Designing an antibody Fv against a RelE/ParE family toxin

The target was a RelE/ParE family toxin from a type II toxin-antitoxin system of Pseudomonadota. Its site combined helices and loops, with a cluster of acidic side chains beside several nonpolar ones.

Target sequence: MAISFRDPWLEEFYYSGARQRQIPIGVENTLRRKLQIVDASADEADLIEAPSNGFQWLDSELAGFCTIRVNRVYRLVFRMKDGQKTDLFFEEHRIRER

Starting antibody: VH: QVQLVQSGAEVKKPGSSVKVSCKAFGGGNYKFVVSWVRQAPGQGLEWMGRILVFRREANYAQKFQGRVTLIADKSTNTAYMELSSLRSEDTAVYYCAGAVLTADGVSYDIWGQGTMVTVSS VL: DIQMTQSPSSLSASVGDRVTITCRASQGIKVQLAWYQQKPEKAPKSLIYANTILYSGVPSRFSGSGSGTDFTLTISSLQPEDFATYYCQQKQSLERTFGGGTKVEIK

Here is the predicted structure of the unmutated complex.
Amino acid sequence: MAISFRDPWLEEFYYSGARQRQIPIGVENTLRRKLQIVDASADEADLIEAPSNGFQWLDSELAGFCTIRVNRVYRLVFRMKDGQKTDLFFEEHRIRER
Amino acid sequence: QVQLVQSGAEVKKPGSSVKVSCKAFGGGNYKFVVSWVRQAPGQGLEWMGRILVFRREANYAQKFQGRVTLIADKSTNTAYMELSSLRSEDTAVYYCAGAVLTADGVSYDIWGQGTMVTVSS
Amino acid sequence: DIQMTQSPSSLSASVGDRVTITCRASQGIKVQLAWYQQKPEKAPKSLIYANTILYSGVPSRFSGSGSGTDFTLTISSLQPEDFATYYCQQKQSLERTFGGGTKVEIK
């Protein structure tokens, strides 16, 4: 399954492994693994089965997006339909997900 | 905090059916994915299928297609595995394992205690 | 389906030893591999998912490595409580499959 990234620097990180200033050094390995999980997932059940993901569908200004945790500080946010993942971005979001 | 409790051991005759329950306690209103795994005496683990309790959607191992039915009761947070046309080879401990996503976004991986099903004439 | 070949089927080791267990998939599974520990007459316990990520409460002496088709579980310093059978499981396909298991016996 292909991922459509919102930010070209995140796409470059995922496919080439090049360091990106936007990603803290201590987060890189976890972020790469989480992107691999998203890429490999066929549906939301696959994301739920990975316990550290904290999978949720978002609402309000992010209605139609879902999210998984990278760690307690960072998350991935993306749309998911029929196994396709689009508009994927990485952001700081320290509060707990619903 | 969250626990999975399975129904008790059963002794069945060949050709009959068994229905094993797996009830979640302490979790509240959550997204719940239940996998079913069995283990014959002295043997390894064998994946049977999974069910998304919140969607009542199931996937099955090909070996069990047509004999196993996974059922969800969201109102009681209980999953069921029904296995029909039992044979002596179906003698095993049956486990449920749950991926539970709580309302506060915390995920748990929890195994039930197992249910022994013995098929004998 | 995807077959998982696990080796060795059993091994003996002493407390403090570095122990490695291998799993090979019949086709590529990327990083979609999990590891489980099972003690006699107990339900399995989840150790690792996505090849390298430890479940909460799992000691750091456990680690996973590899990708594609060849995967390794390592116990860096074997403890008495690590006597158990270990299983890998691929989660790349909807039909999950387990390896045959590796029994680890303490000398």
């Amino acid at each position: 399954m292909a991922i459509s990234f919102r930010d070209p620097w995140l796409e470059e990180f995922y496919y080439s492994g090049a360091r990106q200033r936007q990603i803290p050094i201590g987060v890189e390995n976890t972020l790469r693994r989480k992107l691999q999980i998203v890429d490999a997932s066929a549906d939301e059940a696959d994301l739920i089965e990975a316990p550290s993901n904290g999978f949720q569908w978002l609402d309000s200004e992010l209605a139609g997006f879902c999210t998984i945790r990278v760690n307690r500080v960072y998350r991935l946010v993306f749309r998911m339909k029929d196994g396709q993942k689009t508009d994927l971005f990485f952001e700081e979001h320290r509060i707990r997900e619903r | 905090q969250v626990q999975l409790v399975q129904s008790g051991a059963e002794v069945k005759k060949p050709g009959s059916s068994v229905k094993v329950s797996c009830k979640a306690f302490g979790g509240g209103n959550y997204k719940f994915v239940v996998s079913w795994v069995r283990q014959a005496p002295g043997q390894g683990l064998e994946w049977m299928g999974r069910i998304l309790v919140f969607r009542r959607e199931a996937n099955y191992a090909q070996k069990f297609q047509g004999r196993v039915t996974l059922i969800a009761d969201k109102s009681t947070n209980t999953a069921y595995m029904e296995l029909s046309s039992l044979r002596s080879e179906d003698t095993a401990v049956y486990y449920c394992a749950g991926a539970v996503l709580t309302a506060d976004g915390v995920s748990y991986d929890i195994w039930g205690q197992g249910t022994m099903v013995t098929v004998s004439s | 389906d995807i077959q998982m070949t696990q080796s060795p089927s059993s091994l003996s080791a002493s407390v403090g030893d570095r122990v490695t267990i291998t799993c090979r998939a019949s086709q590529g599974i990327k990083v979609q591999l999990a590891w489980y520990q099972q003690k006699p007459e107990k339900a399995p316990k989840s150790l690792i998912y996505a090849n390298t990520i430890l479940y909460s409460g799992v000691p750091s002496r456990f680690s996973g490595s590899g990708s594609g088709t060849d995967f390794t579980l390592t116990i860096s310093s074997l403890q008495p409580e690590d006597f158990a059978t270990y299983y890998c499981q691929q989660k790349q396909s909807l039909e999950r499959t387990f390896g045959g298991g590796t029994k680890v016996e303490i000398k």

Antibody residues are marked HC (heavy chain) or LC (light chain), and unmarked residues belong to the target. Numbering runs sequentially along each chain. Every structure and binding outcome described here came from computational prediction, not measurement. Each variant was built on, and compared with, the best design so far, called the template.

The first variant changed T to D at LC position 52, in CDR-L2, and predicted binding held. The threonine had hydrogen-bonded to R33 and rested against it. Aspartate stayed against R33 and formed a salt bridge, while HC L101 lost contact with G54. Exchanging one polar interaction for another apparently gained little, and the template was unchanged.

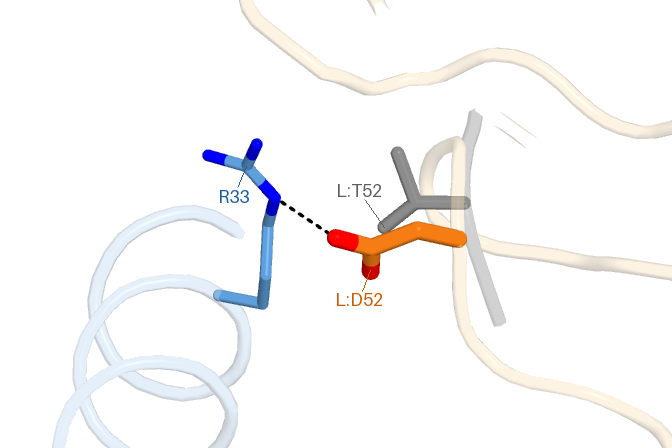
T to D at LC position 52 beside R33, with the old side chain gray, the new one orange and the target blue. Each close-up shows one of several predicted models, with close polar atoms joined by dashes; the text follows the consensus of the predictions, so the two can differ.

Changing D to L at HC position 109, in CDR-H3, seemed to leave predicted affinity where it was. Aspartate had lain against P51, whereas leucine only grazed E49. That glutamate also switched salt-bridge partners, from HC R50 to LC K91, perhaps an even trade. The mutation was not kept.

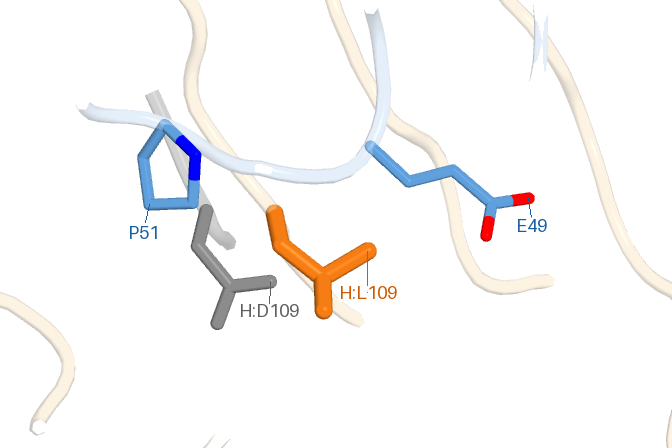
D to L at HC position 109, with E49 and P51.

Introducing R to Y at HC position 55, in CDR-H2, lowered predicted binding. Arginine had formed a salt bridge with E44, which neutral tyrosine could not replace. This was a plausible cause, although the variant could not be placed reliably on the target.

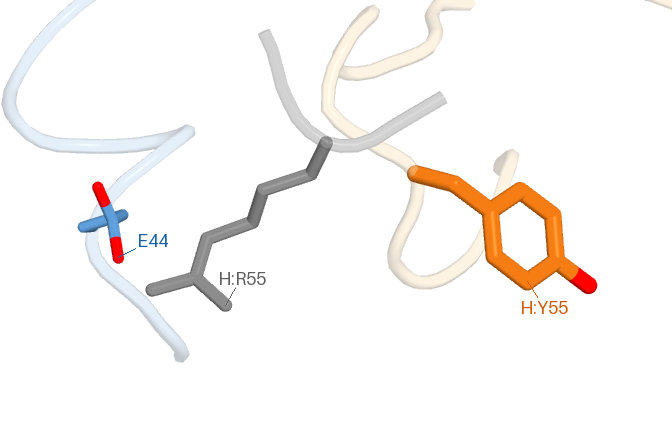
R to Y at HC position 55, with E44.

With S to V at HC position 107, in CDR-H3, modelled binding worsened. Serine had sat against P51 and hydrogen-bonded to the backbone of P51 and G54. The new arrangement was uncertain, but valine's lack of a hydroxyl may have left those backbone groups without a partner.

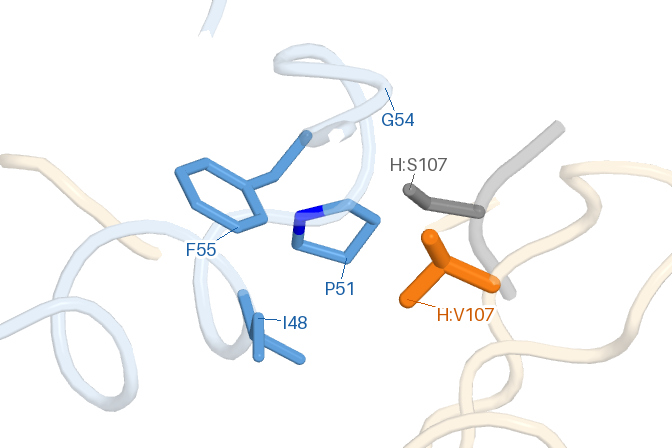
S to V at HC position 107, with I48, P51, G54 and F55.

Changing Y to R at LC position 49, in the framework, left predicted affinity far lower. Tyrosine had covered A50, P51 and S52 and hydrogen-bonded to S52. No dependable pose emerged for arginine, whose flexible, charged side chain was probably a poor substitute for a flat ring against this loop.

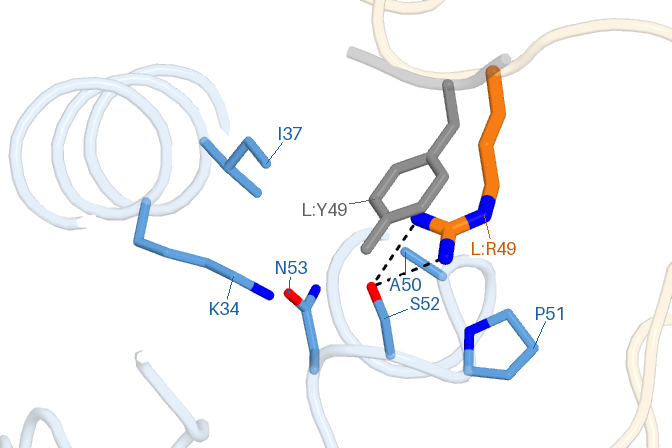
Y to R at LC position 49, with target residues including A50, P51 and S52.

Introducing N to I at LC position 51, in CDR-L2, greatly raised predicted binding, and this variant became the template. Asparagine had made no consistent target contact, and isoleucine merely brushed R33. Nearby, however, LC K30 now met A40 and LC V31 met I37. The benefit may therefore have been indirect, with the hydrophobic residue settling CDR-L1 against the target helix.

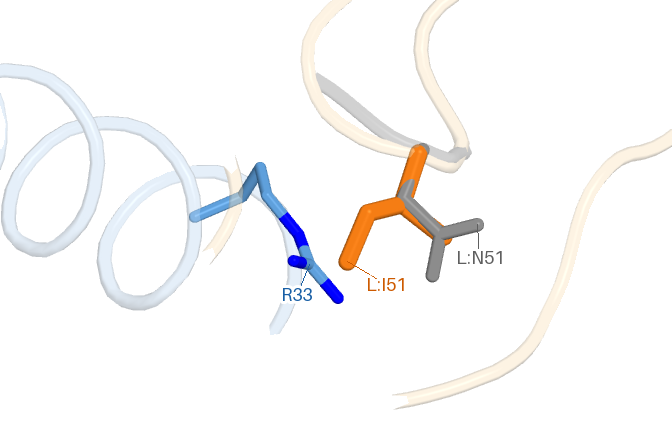
N to I at LC position 51, with R33.

After D to T at HC position 104, in CDR-H3, computed binding held steady. Aspartate had no lasting target partner and threonine only skimmed Q56, so the charge seemed to matter little here. The template kept its aspartate.

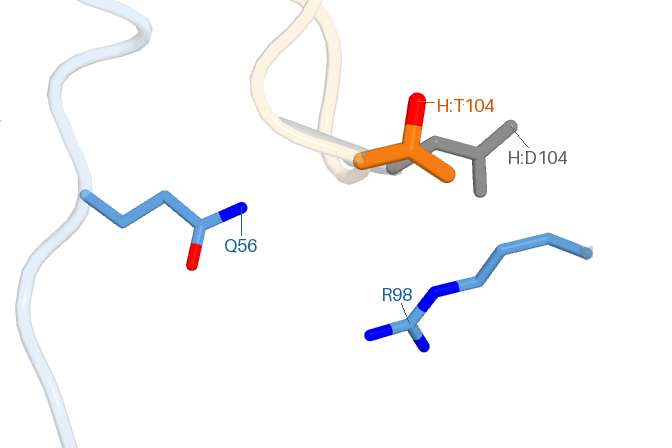
D to T at HC position 104, with Q56 and R98.

Changing V to R at HC position 106, also in CDR-H3, left predicted affinity higher. Neither side chain held a stable contact with the target, so the contacts did not explain the gain. The mutation joined LC I51 in the template.

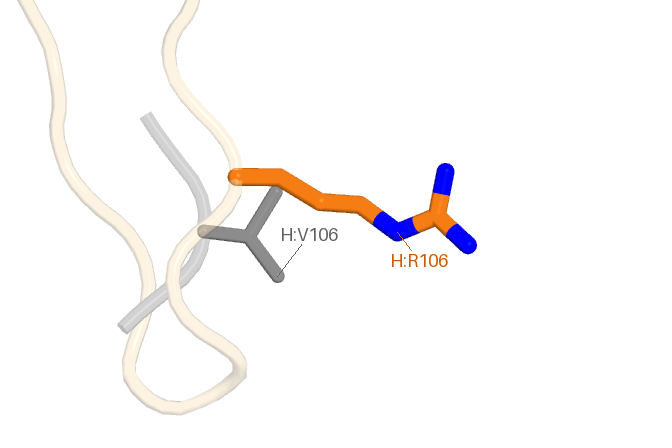
V to R at HC position 106, with no target residue near enough to draw.

Introducing R to L at HC position 55, S to Y at HC position 107 and Y to N at LC position 55 sharply lowered predicted binding. In the template, HC R55 had paired with E44, HC S107 had lightly touched P51, S52 and G54, and LC Y55, in CDR-L2, had leaned on P51. The variant had no trustworthy pose. Losing both a charge pair and an aromatic contact could have been costly, but the mutations' effects could not be separated.

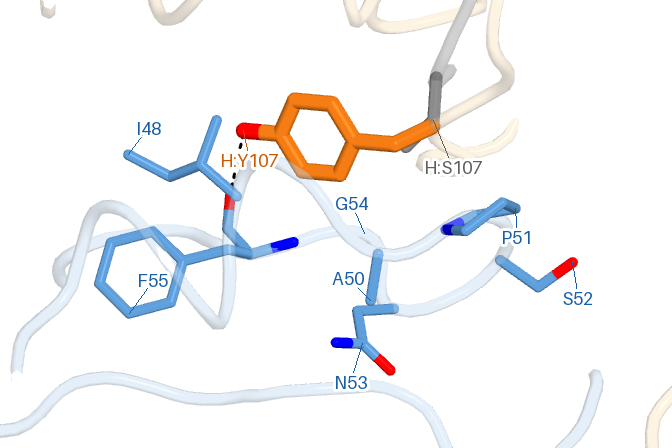
S to Y at HC position 107, with target residues including P51, S52 and G54.

When K to R at LC position 30 and Q to S at LC position 32, in CDR-L1, accompanied Q to G at LC position 92, in CDR-L3, predicted binding held. Arginine preserved lysine's contact with A40 and added a salt bridge and a backbone hydrogen bond to D39. Meanwhile, LC S32 scarcely reached A40, where glutamine had packed, and LC G92 gave up a faint contact with it. Gains and losses may have cancelled, and the template stood.

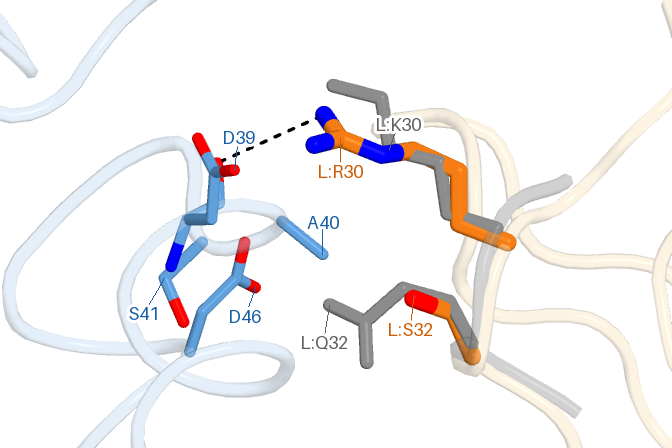
K to R at LC position 30 and Q to S at LC position 32, with D39, A40, S41 and D46.

Combining A to P at HC position 99, L to F at HC position 101 and A to S at LC position 50 left computed affinity much lower. In CDR-H3, proline met E49 and P51 where alanine had met I48 and E49, and phenylalanine lay on P51, S52 and G54 where leucine had covered G54 and F55. In CDR-L2, serine retained the I37 contact but lost a backbone hydrogen bond to R33. HC K31 also parted from I48, HC V33 from A45 and LC Y49 from P51. These scattered losses suggested a shifted interface, with no single mutation identifiable as the cause.

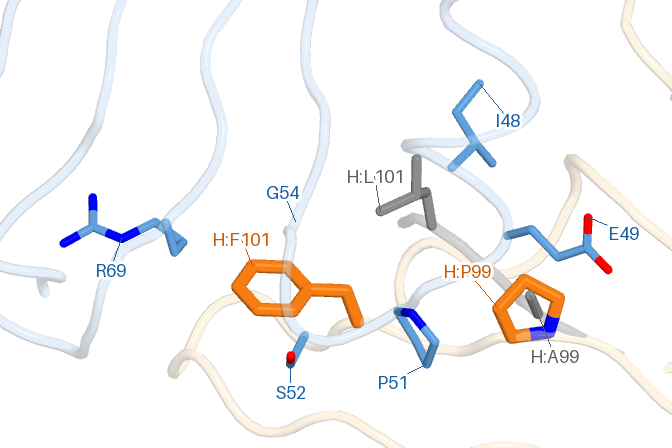
L to F at HC position 101 and A to P at HC position 99, near I48, E49, P51 and G54, with the old binder laid onto the new pose.

Introducing L to K at HC position 101 alone reduced modelled binding. Leucine had fitted against G54 and F55, while lysine made only glancing contact with them and Q56. Although HC R55 gained packing against E44, a charged tip seemed ill suited to the nonpolar patch that leucine had occupied.

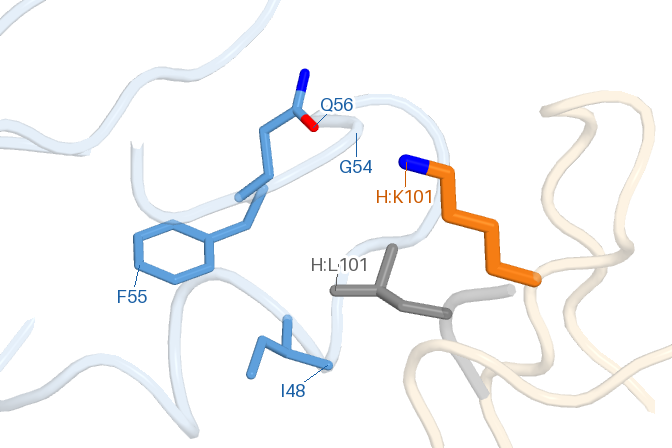
L to K at HC position 101, with I48, G54, F55 and Q56.

With Y to E at LC position 55, predicted binding worsened severely. The ring's contact with P51 gave way to a slight touch on S52. LC Y49 also left P51, moving onto S52 and hydrogen-bonding to K34. HC D109 picked up a P51 contact, but apparently could not stand in for the tyrosines, whose aromatic faces suit a proline ring.

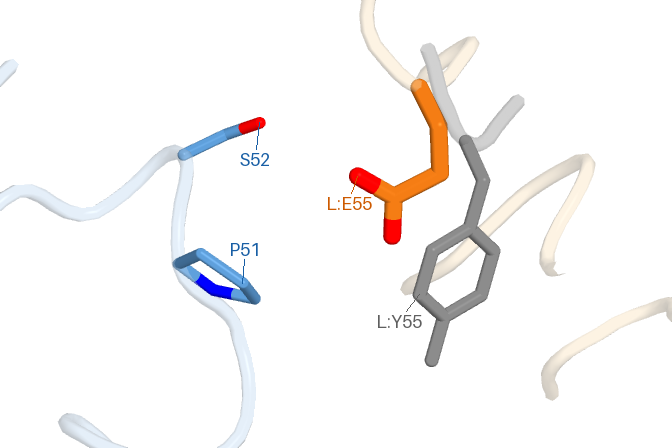
Y to E at LC position 55, with P51 and S52.

Changing L to E at LC position 94, in CDR-L3, appeared to leave predicted affinity about the same. Leucine had just reached D43, glutamate made no persistent contact, and HC R50 gained contact with A45. The position was probably peripheral enough to tolerate a negative charge, and the mutation was not carried forward.

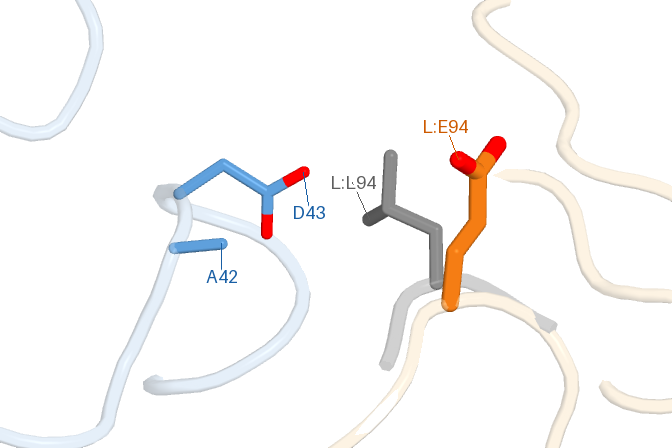
L to E at LC position 94, with A42 and D43.

Introducing S to Y at HC position 107, K to R at LC position 30 and I to L at LC position 53 raised predicted binding, and all three entered the template. Where serine had made only light contacts, HC Y107 lay along E49, A50 and P51 and hydrogen-bonded to the E49 backbone. LC R30 kept the A40 contact and added packing and a salt bridge with D39, while LC L53, in CDR-L2, rested on R33 as isoleucine had. Elsewhere, HC R55 gained packing on E44 and LC Y49 lost it on A50. The tyrosine and arginine were plausible contributors, though neither was tested alone and each had appeared in an earlier combination that brought no gain.

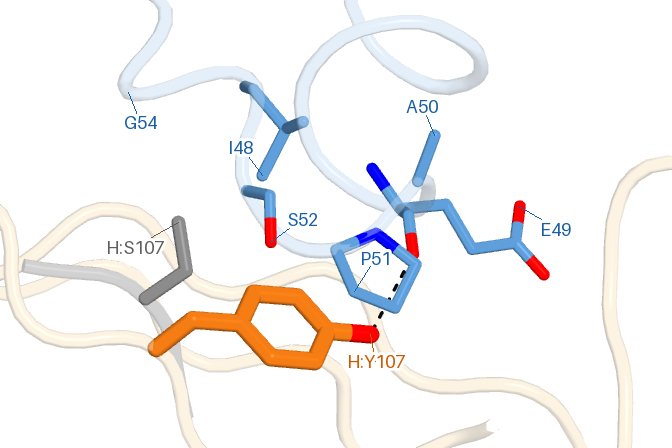
S to Y at HC position 107, with target residues including E49, A50 and P51.

With N to D at HC position 59, V to P at LC position 31 and A to V at LC position 50, modelled binding worsened greatly. HC N59 had brushed D43, and aspartate put a like charge beside it. LC P31 met A40 instead of Q36 and I37, and LC V50 hardly reached I37, where alanine had fitted. LC R30 lost its packing on D39 and A40, and LC Y49 its hydrogen bond to the P51 backbone, although HC R50 gained contact with A45. Repulsion and disturbed light-chain packing could both have contributed.

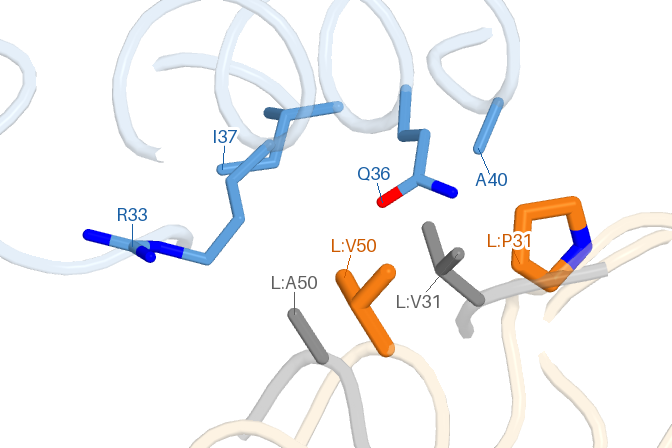
V to P at LC position 31 and A to V at LC position 50, with R33, Q36, I37 and A40.

The best design overall carried HC R106 and HC Y107 together with LC R30, LC I51 and LC L53. It was predicted to bind far better than the starting antibody, through a confidently modelled interface.

Final antibody: VH: QVQLVQSGAEVKKPGSSVKVSCKAFGGGNYKFVVSWVRQAPGQGLEWMGRILVFRREANYAQKFQGRVTLIADKSTNTAYMELSSLRSEDTAVYYCAGAVLTADGRYYDIWGQGTMVTVSS VL: DIQMTQSPSSLSASVGDRVTITCRASQGIRVQLAWYQQKPEKAPKSLIYAITLLYSGVPSRFSGSGSGTDFTLTISSLQPEDFATYYCQQKQSLERTFGGGTKVEIK

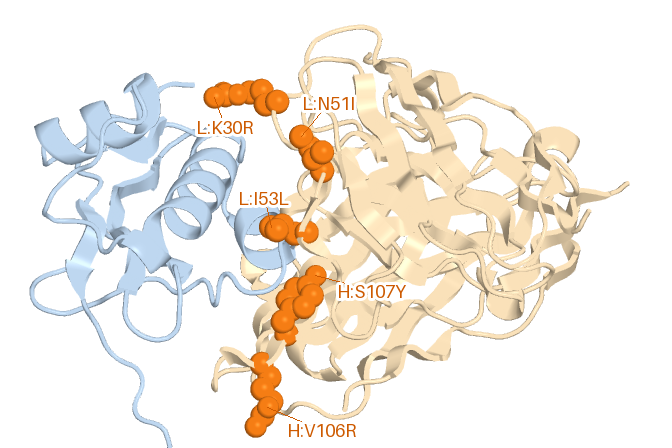
The whole final complex, with the target pale blue, the binder pale orange and side chains that differ from the start as orange spheres.

The predictions favored positive side chains facing the target's acidic residues: HC R50 at D43, D46 and E49, HC R55 at E44, LC R96 at D46 and E49, LC K91 at E49 and LC R30 at D39. Around P51 they favored tyrosines at LC positions 49 and 55 and, in combination, at HC position 107. Nonpolar packing completed the interface, with HC L101 on G54 and F55, HC V33 and HC F54 on I48, and compact LC V31 and LC A50 on I37. LC I51 and HC R106 helped despite little or no direct contact. The predictions argued against removing the charge at HC position 55, placing valine at HC position 107, or putting charged residues in place of LC Y49, LC Y55 or HC L101. Less certainly, because they were tried only in combinations, prolines in the contacting loops and an acid at HC position 59 also looked worth avoiding.